A site that mixes exposed aromatic and aliphatic side chains with charged groups and loop backbone poses a double problem: a binder must cover nonpolar surface without stranding polar atoms away from water. The target here, an RNA polymerase sigma factor 70 region 4 type 2 domain-containing protein from Micromonosporaceae, presented such a site. All structures and outcomes described below were predicted by computation, and none was measured experimentally.

Target sequence: MLDMPTRTATPTPAPPMELMLRSLPAPHRDVIIATYFGGRTTREAAELLGLAPATVTVRLYQAMHALSGMVATHRTDDAGLATAP

Starting design, a minibinder of 92 residues: SKEELLREYRELSRRLREVIREAGGSPSPEQRFEIQSLFFEIQGVASQLMRRVKRSDPELARYLKREFLRYAGLQFPRLREFFERFFERILA

Backbone model:
Amino acid sequence: MLDMPTRTATPTPAPPMELMLRSLPAPHRDVIIATYFGGRTTREAAELLGLAPATVTVRLYQAMHALSGMVATHRTDDAGLATAP
Amino acid sequence: SKEELLREYRELSRRLREVIREAGGSPSPEQRFEIQSLFFEIQGVASQLMRRVKRSDPELARYLKREFLRYAGLQFPRLREFFERFFERILA
């Protein structure tokens, strides 16, 4: 049984970008890779992935929201976001 | 080509500003979707441009990165550091 306390204290950088991307569901990660890393428009990424262009846009937004949640959760934390309220 | 990517970047950026101005701070669902679509299309073109010009025109690459981070900070403020790491690797 794992019984490790959560680290606190010093502000730390966000998790490594690679770890964050690997933590996404594959459909979200695929659209980020096809667009940002591949330098493609949403239409081009849609063609590559076999998706409608609107689906790529929705998944990109969902992926960004998920990444934002990972940053908030991992940075317990921020000097400006104490555990109070 | 670089020239075509620059032209597309400028046209998409102009259209994004127009849609935001038309929305007047209260975008309809259709305008919100269009803004999101334009944001991601601009990001894709900007990323491709930065790769092409990072050695030949590093000033342009830095400008594109600053504009990208400014817009991303408005939409996803917690992801500023994530995008900085991403672009530092592309510009390295």

Each variant was made from the best design so far, the incumbent, and compared with it. Changed positions always belong to the binder.

## Variant 1: positions 11 and 62

Changing E to R at position 11 and R to E at position 62 left the ranking essentially unchanged. These residues, in helices 1 and 3, made no persistent contact with the target before or after, which probably explains why both charge reversals were tolerated. The starting design remained the incumbent.

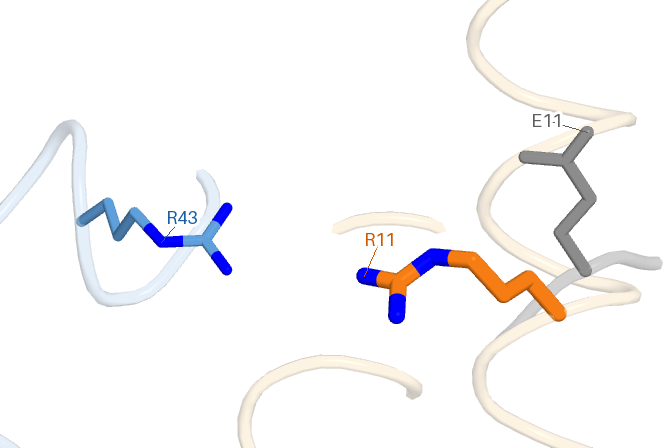
E to R at position 11, with the old side chain in gray, the new one in orange and target R43 in blue. The close-ups each come from a single predicted structure, whose polar contacts are dashed; only those that persist from model to model count as bonds in the text.

## Variant 2: positions 37 and 51

S to T at position 37, with R to W at position 51, was disfavored by the calculation. In helix 2, R51 had hydrogen-bonded to the backbone of target Y36 and F37 and rested against F37. Tryptophan only grazed this segment, while position 37 stayed marginal. Binder S47 gained a bond to the target Y36 backbone, but F33 lost target A54 and T57, and F82 lost target L21. Removing arginine's flexible hydrogen-bond donor was a plausible cause, although the changes were not separated.

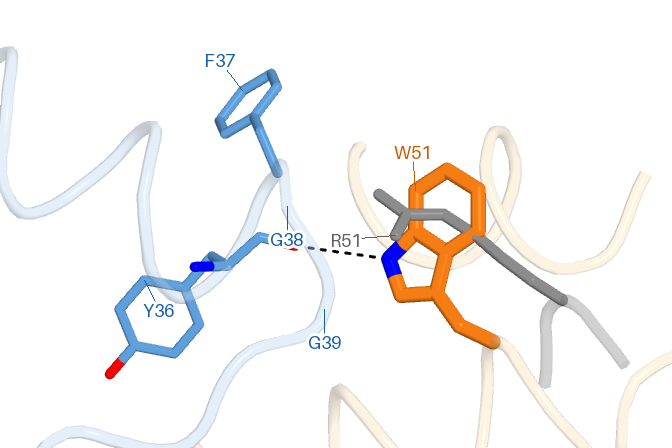
R to W at position 51, beside target Y36, F37, G38 and G39.

## Variant 3: position 82

Predicted affinity decreased with F to L at position 82. This helix 4 phenylalanine had lain against target M17, M20, L21 and L67. Leucine no longer reached L21, and binder F40 and F68 both lost contact with target Y36. Hydrophobic character alone was apparently insufficient, and the broader ring seemed to fill this patch better.

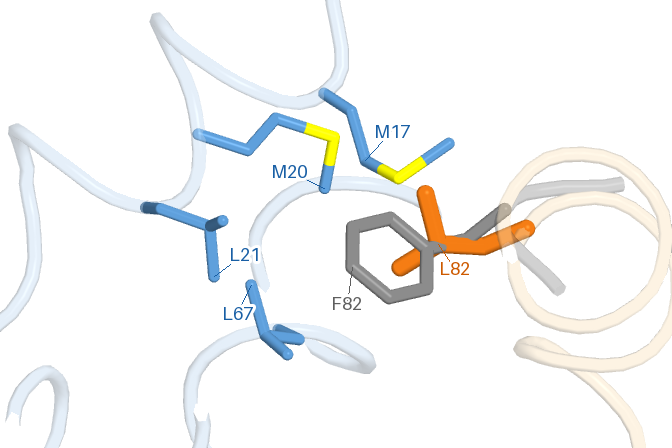
F to L at position 82, among target M17, M20, L21 and L67.

## Variant 4: position 36

Q to Y at position 36 ranked better. Both side chains extended from helix 2 onto target Y61, but tyrosine probably offered that ring a flatter, more rigid partner. Nearby, binder E41 gained a hydrogen bond to the backbone of target T42. This variant became the incumbent.

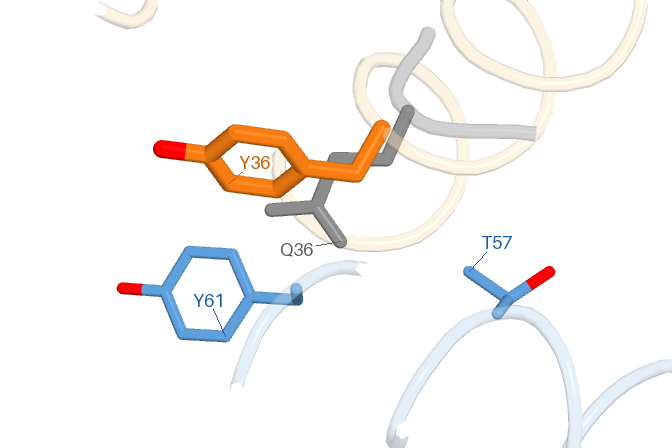
Q to Y at binder position 36, with target T57 and Y61.

## Variant 5: positions 33 and 79

Together, F to E at position 33 and L to A at position 79 were computed to be strongly unfavorable. F33 in helix 2 had covered target A54 and T57, and the loop residue L79 had nestled against target M64, L67 and S68. The variant could not be placed reliably on the target, so its contacts were unknown. Both changes removed nonpolar surface, and either could have been responsible.

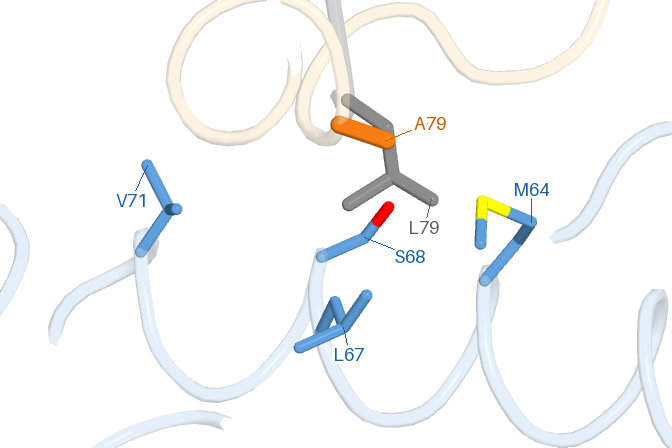
L to A at position 79, with target M64, L67, S68 and V71.

## Variant 6: positions 43 and 82

The variant with Q to M at position 43 and F to I at position 82 ranked worse. Q43 in helix 2 had leaned on target Y36 and hydrogen-bonded to it, whereas methionine merely brushed target M64. Isoleucine kept target L67 but exchanged M17 and M20 for V71, and binder F83 lost target Y36. The result agreed with a preference for phenylalanine at position 82, though the lost hydrogen bond may also have mattered.

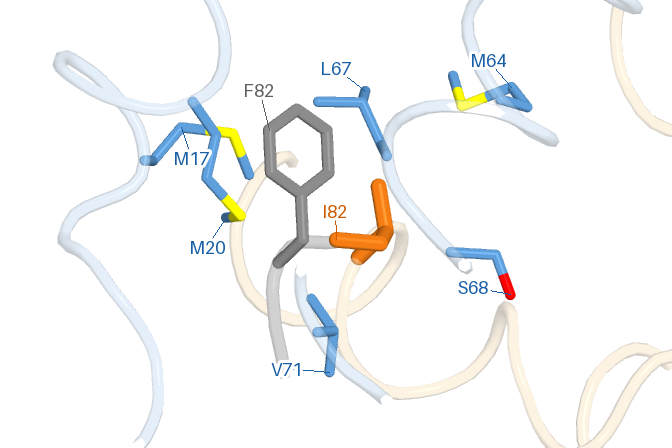
F to I at position 82, near target M17, M20, L67 and V71.

## Variant 7: positions 40 and 41

Predicted affinity decreased sharply with F to Y at position 40 and E to M at position 41. In helix 2, F40 had sat against target L60, Y61 and M64. E41 had touched target T41, hydrogen-bonded to the side chain and backbone of T42, and formed a salt bridge with R43. No dependable binding geometry emerged for the variant. A hydroxyl in a nonpolar patch, the loss of the carboxylate, or both might account for this.

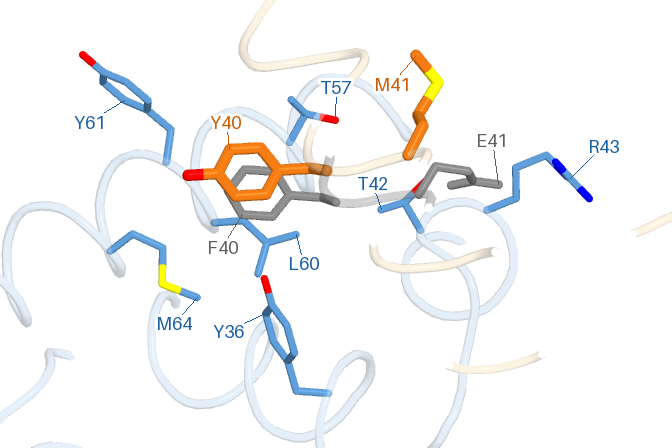
F to Y at position 40 and E to M at position 41, with target T42, R43, L60, Y61 and M64.

## Variant 8: positions 37 and 40

The calculation strongly disfavored S to L at position 37 combined with F to E at position 40. Leucine, like serine, only skimmed target T57. Glutamate hydrogen-bonded to target Y36 but gave up the ring's contacts with L60, Y61 and M64. Binder E41 also lost its hold on target T41 and T42, although binder Y36 gained target T57 and L60. Placing a charge on this hydrophobic surface was the likelier source of the penalty.

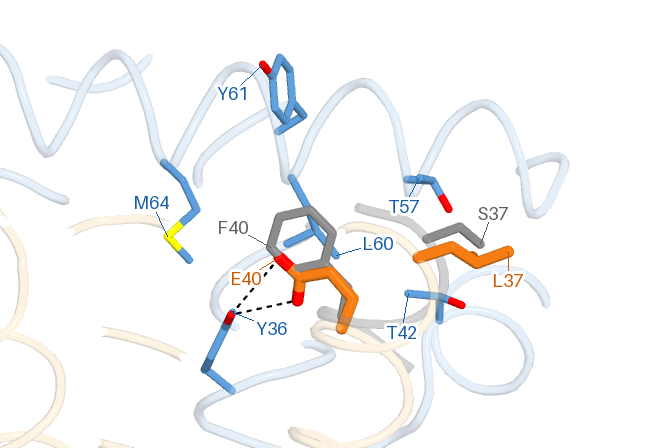
F to E at position 40 and S to L at position 37, with target Y36, T57, L60, Y61 and M64.

## Variant 9: positions 85 and 86

R to Q at position 85, with F to V at position 86, was favored by the calculation. In helix 4, R85 had lacked a stable partner, whereas glutamine lay against target M17 and hydrogen-bonded to its backbone. Valine retained phenylalanine's contacts with target Y36 and F37 and added M17. The new backbone bond offered a reasonable explanation, but neither change was tested alone. Both passed into the new incumbent.

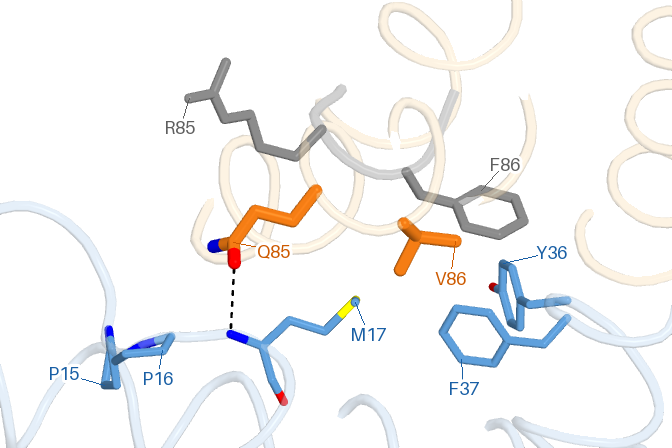
R to Q at position 85 and F to V at position 86, near target M17, Y36 and F37.

## Variant 10: positions 33 and 90

With F to N at position 33 and I to Q at position 90, the design ranked far worse. F33 had spanned target A54, T57 and V58, while asparagine scarcely reached T57. In helix 4, Q90 replaced a glancing contact with a hydrogen bond to the target Y36 backbone. However, binder R51 lost its bond to the target F37 backbone, and binder E81 lost target A14. As in variant 5, a polar residue at position 33 accompanied a large decline, suggesting a need for nonpolar cover there.

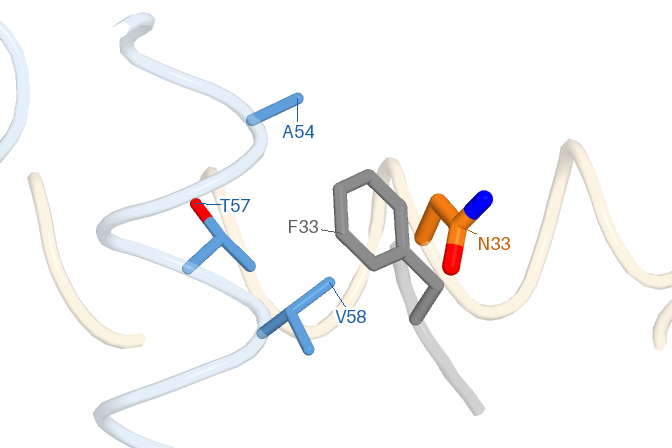
F to N at position 33, facing target A54, T57 and V58.

## Variant 11: position 89

R to F at position 89 was computed to be roughly neutral. This helix 4 arginine had formed a salt bridge with target E18 and touched F37. Phenylalanine kept F37 and added M17, while binder E81 and V86 lost packing with target A14 and Y36, respectively. The new nonpolar contact may have offset these losses. The change was not retained.

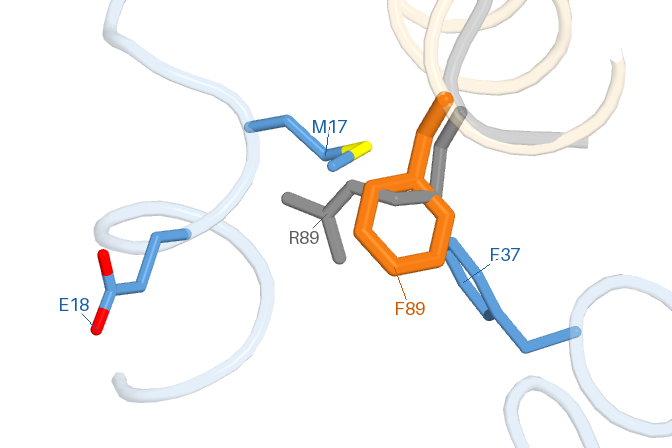
R to F at position 89, with target M17, E18 and F37.

## Variant 12: position 81

Predicted affinity held about level after E to Y at position 81. In helix 4, glutamate had contacted target P13 and A14, hydrogen-bonded to the A14 backbone and paired with R75. Tyrosine preserved only the packing against P13 and A14. The polar interactions perhaps contributed little net benefit in competition with water, and the incumbent kept E81.

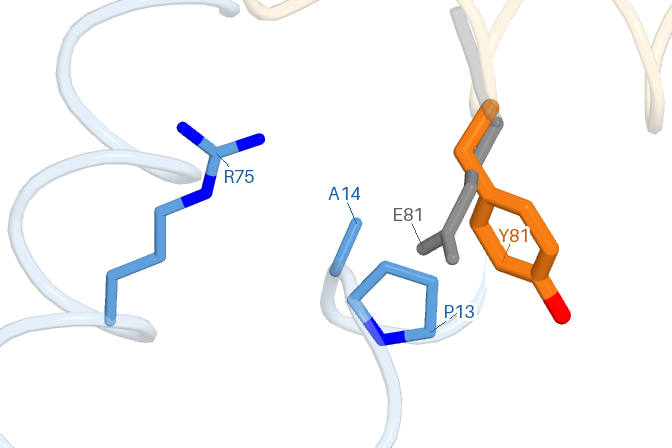
E to Y at position 81, with target P13, A14 and R75.

## Variant 13: positions 79 and 86

L to Y at position 79, paired with V to I at position 86, was heavily disfavored by the calculation. L79 had fitted against target M64, L67 and S68, and V86 against target M17, Y36 and F37. The modelled complex was too uncertain to assign new contacts. Because position 86 had accommodated both valine and phenylalanine, a poor fit of tyrosine at position 79 seemed the more probable cause.

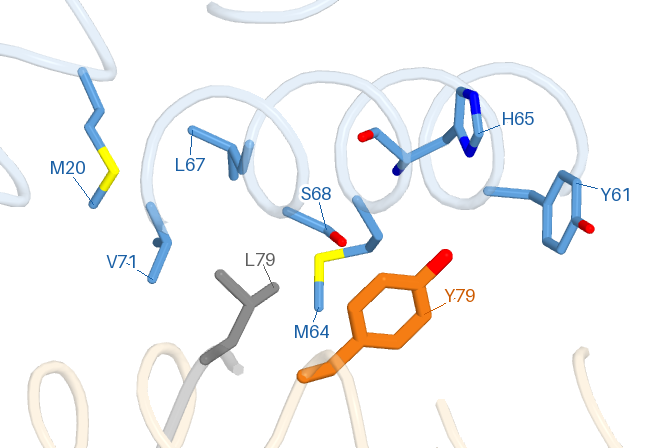
L to Y at position 79, near target M64, L67 and S68.

## Variant 14: positions 47 and 86

Predicted affinity increased with S to N at position 47 and V to F at position 86. In helix 2, serine had hardly reached target Y36 and G39, but the longer asparagine hydrogen-bonded to the Y36 backbone. The restored F86 contacted target Y36 and F37 without valine's contact to M17. Binder Q85 gained a bond to the target P15 backbone, and binder R89 lost target F37. The added backbone bonds may have driven the gain, though the contribution of each change remained unresolved. This variant became the incumbent.

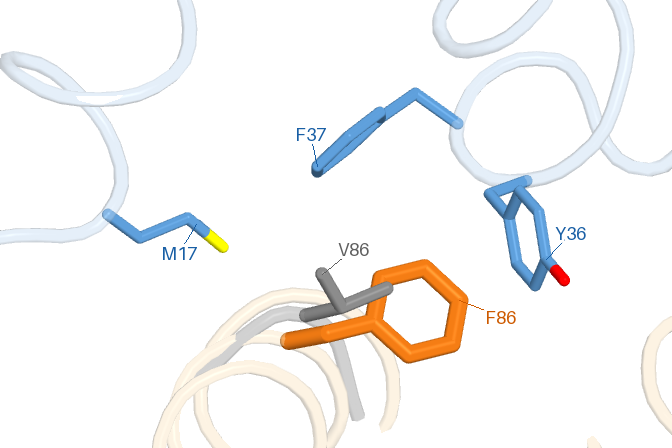
V to F at position 86, beside target M17, Y36 and F37.

## Variant 15: positions 51 and 76

The combination of R to F at position 51 and F to D at position 76 ranked far worse. F51 still touched target G39 but could not reproduce arginine's hydrogen bonds to the Y36 and F37 backbone. In the binder loop, F76 had covered target Y61 and M64, whereas aspartate hydrogen-bonded to S68 instead. Binder F33 also lost target A54, and E41 lost target T41 and the T42 backbone. Each change plausibly mismatched its surroundings, one removing donors from a polar site and the other bringing charge to a nonpolar one.

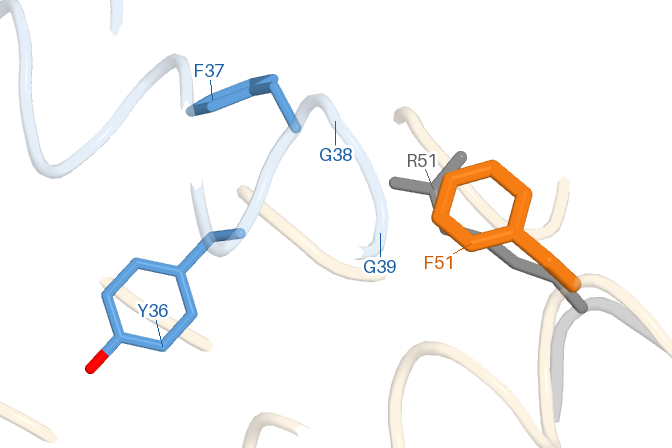
R to F at position 51, beside target Y36, F37, G38 and G39.

## Variant 16: position 78

R to E at position 78 ranked about the same as the incumbent. This loop arginine had lain along target S68, V71 and A72, and glutamate kept S68 and V71. Neither formed a salt bridge, which may explain the indifference to charge. The change was not carried forward.

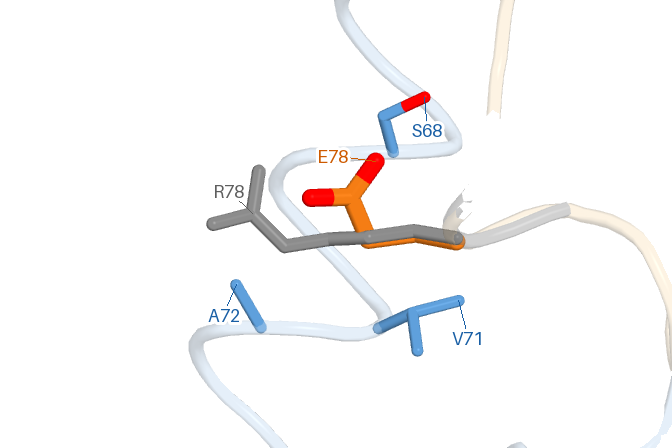
R to E at position 78, with target S68, V71 and A72.

## The resulting design

Variant 14 was the best design overall, ranking far better than the start with a confidently predicted interface. Its net changes were Q to Y at position 36, S to N at position 47 and R to Q at position 85.

Final sequence: SKEELLREYRELSRRLREVIREAGGSPSPEQRFEIYSLFFEIQGVANQLMRRVKRSDPELARYLKREFLRYAGLQFPRLREFFEQFFERILA

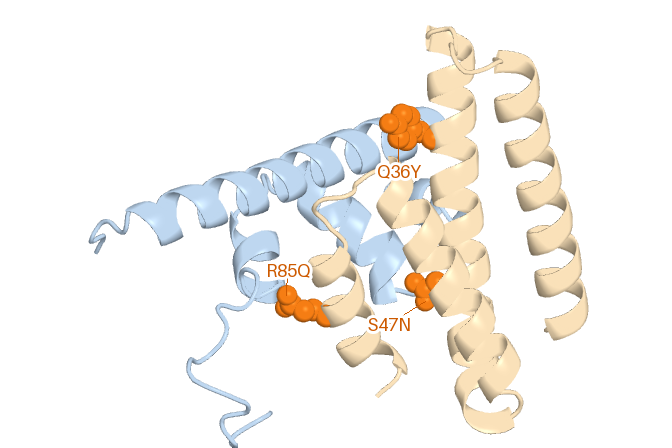
The final complex, with the target in pale blue, the binder in pale orange and side chains that differ from the start as orange spheres.

The predictions favored broad hydrophobic cover of the target from A54 to S68, supplied by binder F33, Y36, F40, F76 and L79. Binder F82 extended it to target M17, M20 and L21, while F68, F83 and F86 gathered around target Y36. Single changes supported the aromatic rings at binder positions 36 and 82; the other preferences were inferred from paired changes or contacts.

Around this core, the calculation favored polar side chains able to reach target backbone: binder N47 and R51 at target Y36 and F37, Q85 at target P15 and M17, and E41 at target T42, beside its salt bridge to R43. Binder Q43 added a hydrogen bond to the target Y36 side chain. Binder positions 11, 62, 78, 81 and 89 tolerated the changes tried, and position 86 accepted valine or phenylalanine. The predictions argued against added polarity at positions 33, 40 and 76, much smaller or larger residues at 79, aliphatic replacements at 82, and hydrophobic replacements at 41, 43 and 51.